Target, a YlxR family protein from Chloroflexota (possibly a single domain of it): MARRGSGRVKHIPQRMCIACRESADKRSLVRIVRTDAGVQVDPSGKMPGRGAYLHARQECWTRALEINAIPRALRTQLTPADRQRLEAYAEQLAEQARTN

Starting binder, a 94-residue minibinder: SEEEKLKKLKEKAIKLGEELVKLSKNSPKEIRKWIRDVRDDFKEATSIFALINSVDMAINAAQHQVNEAENKELKEKFKKILKKLKEILDELEQ

In silico complex, binder last:
């Protein structure tokens, strides 16, 4: 007989950041998604399309772009527009960290 | 064992992925590609954590198909798949 509370629904889903390959609480990660309009940042986590996760910190985004982790994870190539969009988001994360 | 848990749940996930592909044949091209990727991810998973990630993505895809279903019968078929995927995820995360 399963014990109440110990084998149930207490787990926060864990996902892997594609840059550093460390697991984290899914809620602490930012989803990116492959769409007809290119690779998008998906804060809601509900945009349709193949997704991947990155930590909400610039270092992981910069690394993912440097090692081409994003094309592999999303099974697509990044356009210059995609790259610019991802870089802009990474800078936004850096700005947020400085205003902590 | 972890190996038996992975094998059992992976087999269940693959069957659901194949059904998703079958039921999605009239969906837009990019949606069909996404659904095939989901099915293939199940086949390629070699660890509990990899399967968790794949099933989570499949839940997103199944939910999308529920929302976009052309008729009630198709919507109910996608809802059944969604429910089973959520059950698999719960077992994986125990």
């Amino acid at each position: 007989m399963a014990r109440r509370g110990s084998g149930r629904v207490k787990h926060i889903p864990q996902r892997m950041c594609i840059a550093c390959r460390e697991s984290a609480d899914k809620r602490s990660l930012v989803r990116i998604v492959r769409t007809d309009a290119g690779v998008q940042v998906d804060p809601s986590g509900k945009m349709p399309g193949r997704g991947a996760y990155l930590h909400a910190r610039q270092e992981c985004w910069t690394r993912a772009l440097e090692i081409n982790a994003i094309p592999r994870a999303l099974r697509t190539q990044l356009t210059p527009a995609d790259r610019q969009r991802l870089e802009a988001y990474a800078e936004q994360l850096a700005e947020q960290a400085r205003t902590n | 064992s972890e190996e038996e848990k992975l094998k059992k749940l992976k087999e269940k996930a693959i069957k659901l992925g194949e059904e998703l592909v079958k039921l999605s044949k009239n969906s837009p091209k990019e949606i069909r590609k996404w659904i095939r990727d989901v099915r293939d991810d199940f086949k390629e998973a070699t660890s509990i954590f990899a399967l968790i990630n794949s099933v989570d993505m499949a839940i997103n895809a199944a939910q999308h198909q529920v929302n976009e279903a052309e008729n009630k019968e198709l919507k109910e078929k996608f809802k059944k798949i969604l429910k089973k995927l959520k059950e698999i995820l719960d077992e994986l995360e125990q």

The site on the target is rich in positive charge, with Arg15, Arg31 and Arg34 on strands, Lys26 on a helix, and Arg50 and Arg75 in loops. Met16, Ile18, Pro48 and Tyr53 offer less polar surface. The binder faces it mainly with helices 2 and 3. All structures and binding effects here are computed, and however believable, none is measured.

## Design 1: position 44

The binder's Glu44, a helix 2 residue salt-bridged to target Arg75, is swapped to Ile. Predicted affinity is essentially unchanged. Ile44 only grazes Arg75, so this bridge seems dispensable. The starting binder remains the running best.

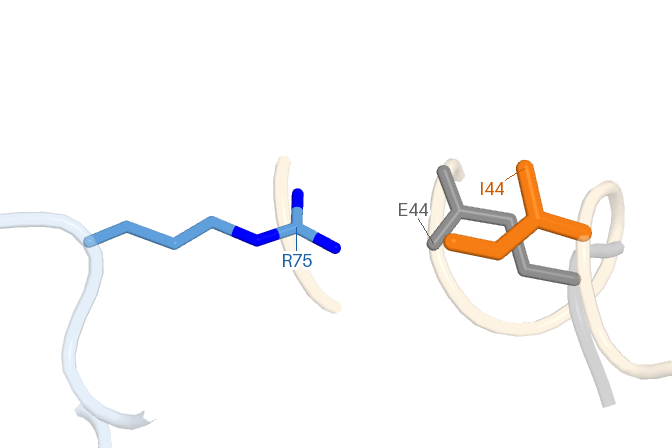
Glu44 to Ile beside target Arg75, with the old side chain gray, the new one orange and target residues blue. Only one of the repeated predictions is pictured each time, with dashes for its possible hydrogen bonds; the text counts only contacts that most of the models share.

## Design 2: positions 41 and 60

Two binder residues change, Asp41 to Ser and Asn60 to Ser. Asp41, on helix 2, forms salt bridges with target Arg50 and Arg75, while Asn60, on helix 3, brushes target Arg31 and Gly45. The modelled interaction gets much weaker, and both swaps are dropped. No reliable binding arrangement emerges. The lost charge is a plausible cause, though the pair cannot be separated.

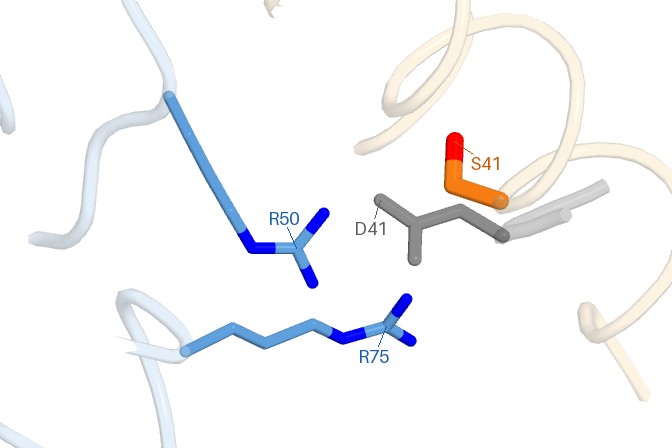
Asp41 to Ser, with target Arg50 and Arg75.

## Design 3: position 37

On helix 2, Asp37 to Glu lengthens a side chain that bridges to target Arg34 and Arg75 and rests against Arg50. The swap is predicted to strengthen binding greatly. Glu37 bridges to Arg34 and Arg50 while lying against Arg75, and its extra methylene probably places the charge better among these arginines. This becomes the running best.

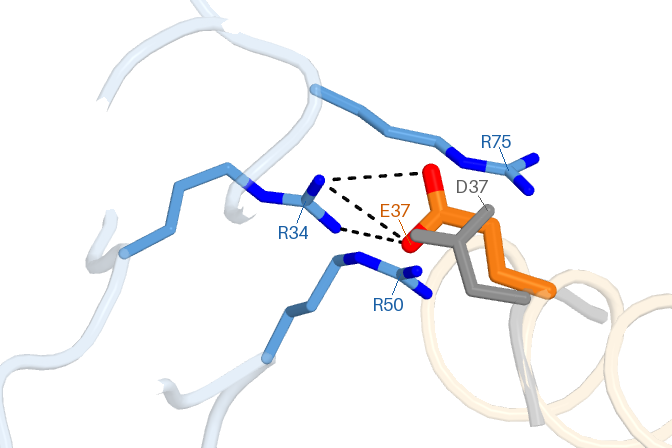
Asp37 to Glu among target Arg34, Arg50 and Arg75.

## Design 4: positions 41 and 60

Asp41 to Gln neutralizes the binder's partner for target Arg50 and Arg75, and Asn60 to Tyr puts a ring near target Arg31 and Gly45. By the model, this design is far less likely to bind. Its placement is too uncertain to read contacts from. Gln can hydrogen-bond but cannot balance a charge, and Tyr's bulk may also matter. Neither is kept.

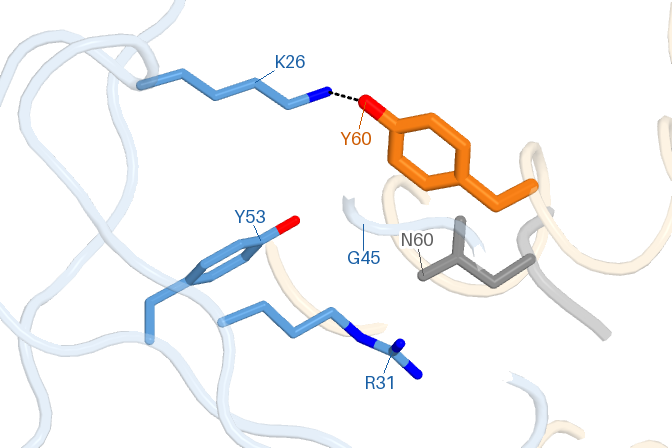
Asn60 to Tyr near target Lys26, Arg31, Gly45 and Tyr53.

## Design 5: position 41

Asp41 to Met, alone, replaces the acid bridging target Arg50 and Arg75 with a flexible nonpolar chain. Predicted affinity falls sharply, and Asp41 stays. The binder again finds no dependable position. With only one swap, the loss traces to position 41, where the arginines likely need a negative partner.

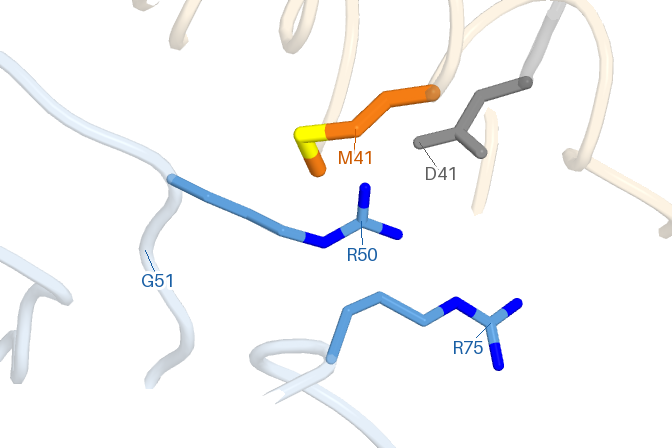
Asp41 to Met, with target Arg50, Gly51 and Arg75.

## Design 6: positions 33 and 57

Lys33 to Arg alters a helix 2 residue near the similarly charged target Arg34, and Met57 to Asp alters a helix 3 residue lying against target Arg50. Together they are predicted to stabilize the complex, and both join the running best. Arg33 remains near Arg34 but hydrogen-bonds to the target backbone at Arg75, while Asp57 does so at Gly51. Either bond could account for the gain.

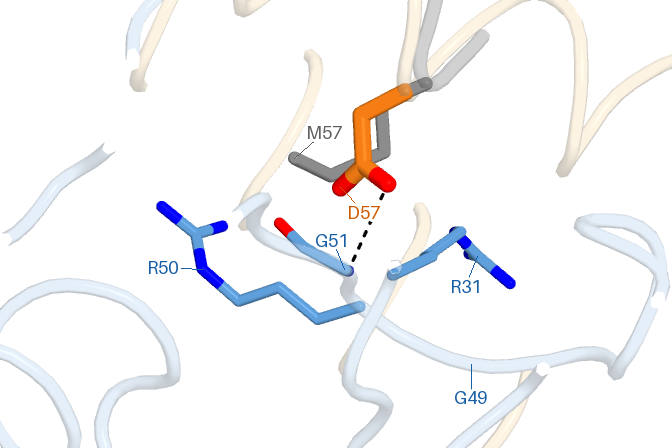
Met57 to Asp near target Arg31, Gly49, Arg50 and Gly51.

## Design 7: positions 37 and 93

The swaps are Glu37 to Arg and Glu93 to Ile. Glu37 bridges to target Arg34 and Arg50; Glu93, on helix 4, bridges to target Arg15 and touches Pro13. The pair is predicted to weaken binding severely and is discarded. The binder shifts, leaving Arg37 without a stable partner and Ile93 against target Gln14 and Arg15. Repulsion at position 37 is a likely contributor.

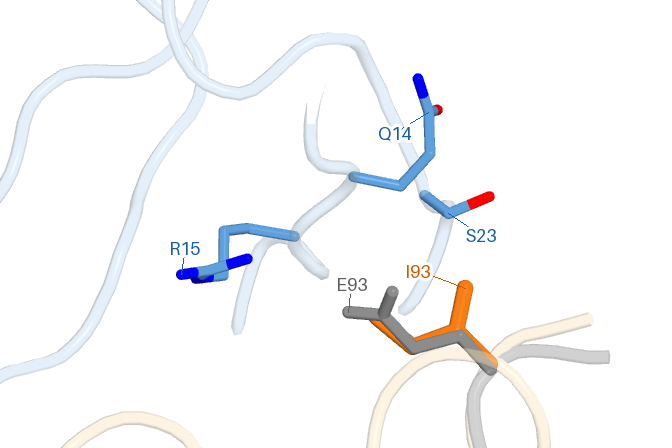
Glu93 to Ile near target Gln14, Arg15 and Ser23, with the old binder laid onto the new pose.

## Design 8: positions 41 and 52

Asp41 to His replaces the bridge to target Arg50 and Arg75, and Ile52 to Glu changes a helix 3 residue resting on target Arg15. The modelled interaction becomes far weaker, so the running best stands. In a shifted arrangement, Glu52 hydrogen-bonds to target His11, but His41 holds no lasting contact. The new bond apparently cannot make up for what is lost.

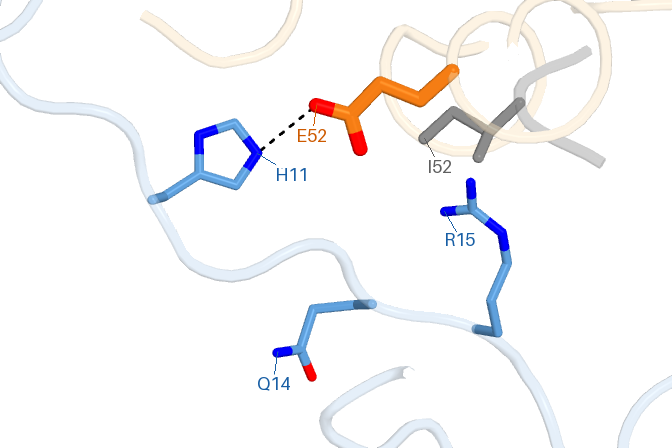
Ile52 to Glu near target His11, Gln14 and Arg15.

## Design 9: positions 33 and 37

Arg33 to Tyr replaces a residue bonded to the target backbone at Arg75, and Glu37 to Asp shortens the acid bridging target Arg34 and Arg50. Predicted affinity falls steeply, and neither swap stays. Tyr33 merely skims Arg34, and Asp37 keeps its bridge to Arg34 but not to Arg50. This fits design 3's preference for the longer acid, although Tyr33 may share the blame.

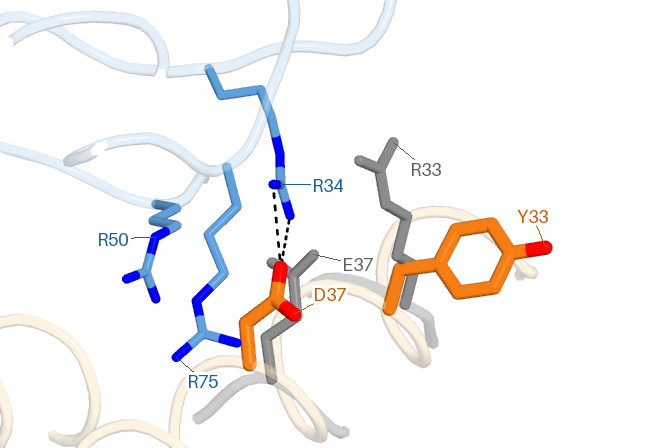
Glu37 to Asp and Arg33 to Tyr, with target Arg34, Arg50 and Arg75.

## Design 10: positions 30 and 93

Glu30 to Ser removes a helix 2 acid that now bridges to target Arg34 while sitting near the negative Asp36. Glu93 to Arg reverses the charge paired with target Arg15. This design is less likely to bind, by the model, and is set aside. Ser30 hardly reaches Asp36, Arg93 sits close to Arg15, and binder Ile52 loses contact with that arginine. Exchanging attraction for repulsion may explain the decline.

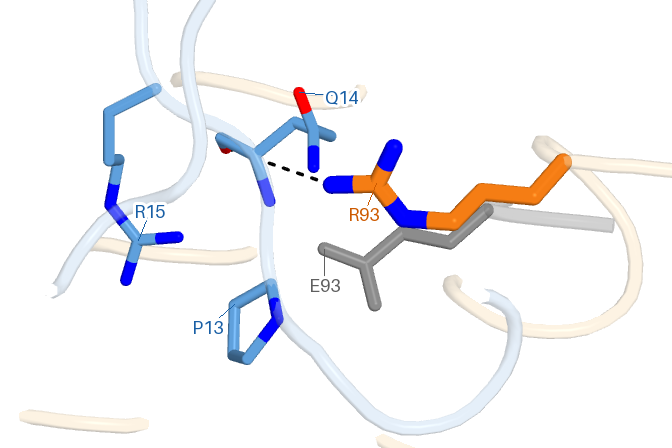
Glu93 to Arg near target Pro13, Gln14 and Arg15.

## Design 11: positions 89 and 93

On helix 4, Leu89 to Ile changes a residue at the fringe of target Arg15, and Glu93 to Asp shortens the acid bridging to it. The modelled interaction stays about as strong. Ile89 settles against Arg15, and Asp93 keeps the bridge and bonds to the backbone of target Gln14, but binder Glu30 loses its bridge to Arg34. Gains and losses may cancel, and the running best is unchanged.

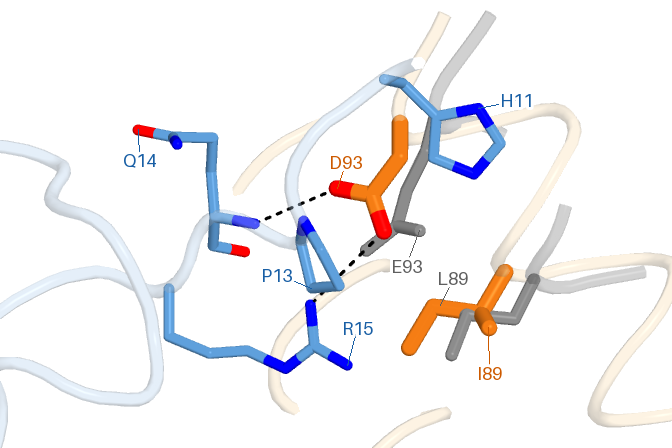
Glu93 to Asp and Leu89 to Ile near target His11, Pro13, Gln14 and Arg15.

## Design 12: positions 37 and 56

Glu37 to Val removes the acid paired with target Arg34 and Arg50. Asp56 to Glu extends a helix 3 residue that bridges to target Arg15 and Lys26 and hydrogen-bonds to Tyr53. The swaps are predicted to destabilize the complex greatly and are not kept. The binder moves, and Glu56 retains those partners while Val37 scarcely meets Arg50, making position 37 the likelier cause.

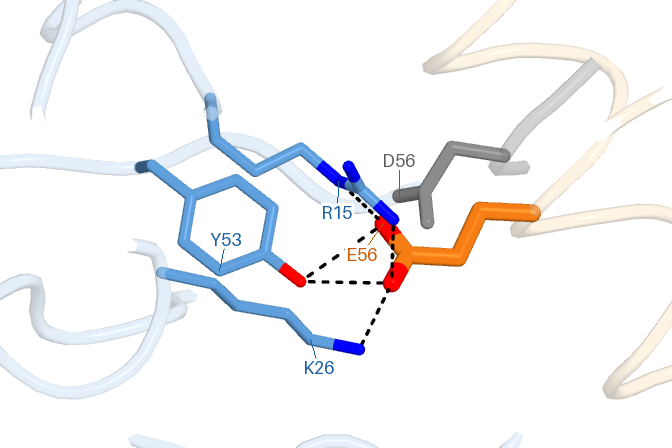
Asp56 to Glu among target Arg15, Lys26 and Tyr53.

## Design 13: positions 53 and 60

Helix 3 receives Asn53 to Leu and Asn60 to Asp. Asn53 only lightly touches target Arg15 and Met16, as Asn60 does Arg31 and Gly45. Predicted affinity rises sharply, giving a new running best. The binder repositions, with Leu53 against target Met16 and Ile18, and Asp60 bridging to Arg15, Lys26 and Arg31 and hydrogen-bonding to target Tyr53. Both residues match their surroundings chemically, which probably outweighs the loss of binder Glu30's bridge and Arg33's backbone bond.

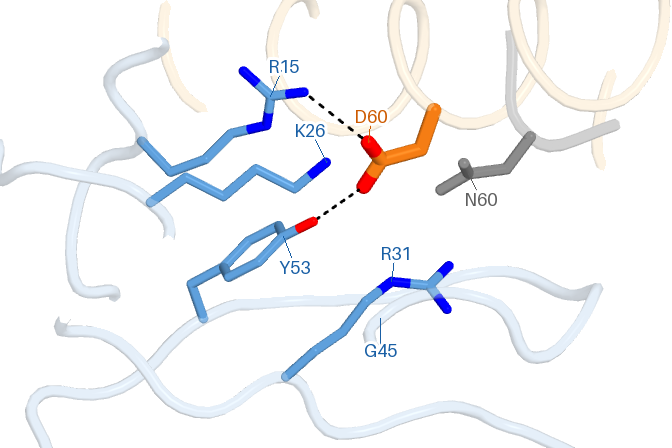
Asn60 to Asp among target Arg15, Lys26, Arg31, Gly45 and Tyr53.

## Design 14: positions 41 and 60

Asp41 to Trp and Asp60 to Val replace the acids facing target Arg50 and Arg75 on one side and Arg15, Lys26 and Arg31 on the other. The model makes binding far less likely, and both aspartates stay. No trustworthy arrangement is found, presumably because both positive clusters lose a partner.

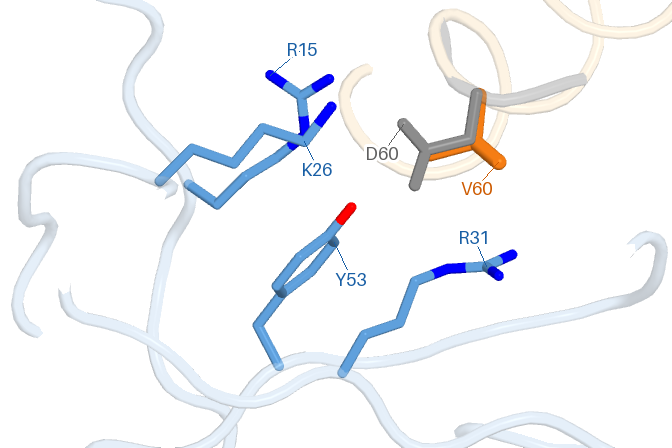
Asp60 to Val near target Arg15, Lys26, Arg31 and Tyr53, with the variant laid onto the earlier design's pose.

## Design 15: positions 38 and 40

Val38 to Gly and Asp40 to Tyr change helix 2 residues that just reach target Arg50 and Arg75, respectively. The modelled interaction gets much weaker, and the swaps are dropped. Gly38 has no consistent contact, Tyr40 remains peripheral, and binder Glu37 loses its hold on Arg50. Glycine may loosen the helix, though the contacts alone do not settle the cause.

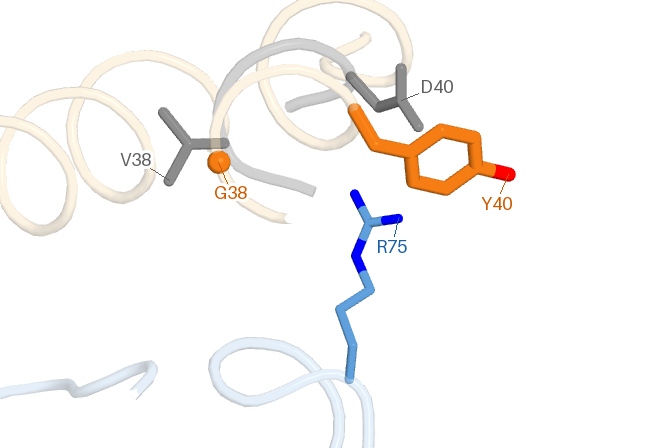
Asp40 to Tyr and Val38 to Gly near target Arg75.

## Design 16: positions 49 and 57

On helix 3, Phe49 to Arg replaces a ring lying against target Met16 and Arg21, and Asp57 to Phe replaces an acid that touches Arg50 and bonds to the Gly51 backbone. These swaps are predicted to weaken binding greatly, and neither is retained. Arg49 bonds to Arg21's backbone but brings like charges together, Phe57 touches Arg50 without the Gly51 bond, and binder Leu53 leaves target Ile18. Poorer nonpolar packing and charge matching could both contribute.

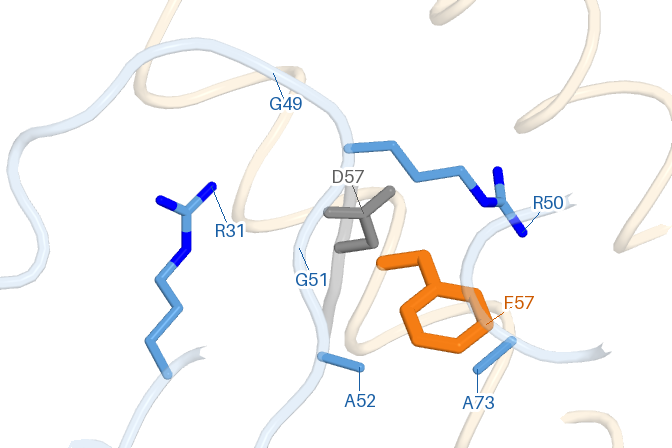
Asp57 to Phe near target Arg31, Gly49, Arg50 and Gly51.

## The final binder and its target

The best overall is design 13, which carries Lys33 to Arg, Asp37 to Glu, Asn53 to Leu, Met57 to Asp and Asn60 to Asp. It is predicted to bind far more strongly than the starting binder, with a confidently modelled interface.

Final sequence: SEEEKLKKLKEKAIKLGEELVKLSKNSPKEIRRWIREVRDDFKEATSIFALILSVDDAIDAAQHQVNEAENKELKEKFKKILKKLKEILDELEQ

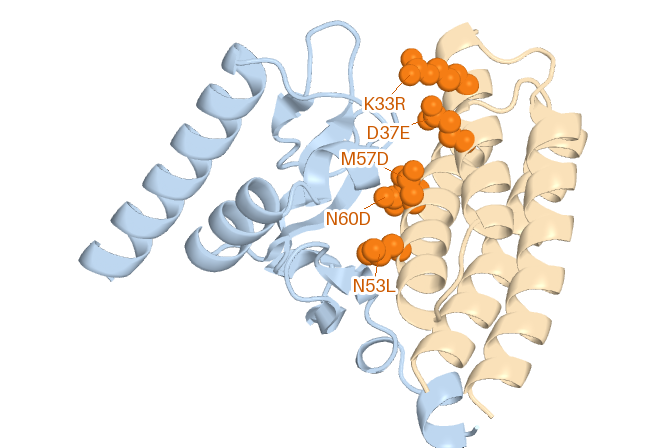
The whole final complex, with the target pale blue, the binder pale orange and side chains that differ from the start as orange spheres.

The predictions favor acids placed into the target's positive clusters. The best evidence, from single swaps, supports Asp41 and the longer Glu37 on the binder, facing target Arg34, Arg50 and Arg75. On helix 3, the favored binder uses Asp60 for target Arg15, Lys26 and Arg31, Asp57 for the Gly51 backbone, and nonpolar Phe49, Ile52 and Leu53 around target Met16, although these positions change only in pairs. Binder Trp34, never varied, covers the target loop from Pro48 to Arg50.

The edges appear more forgiving, with position 44 accepting Ile and position 93 either acid. The predictions argue against removing the charge at 37 or 41 and, less firmly, against putting Arg at 37, 49 or 93 or Gly within helix 2.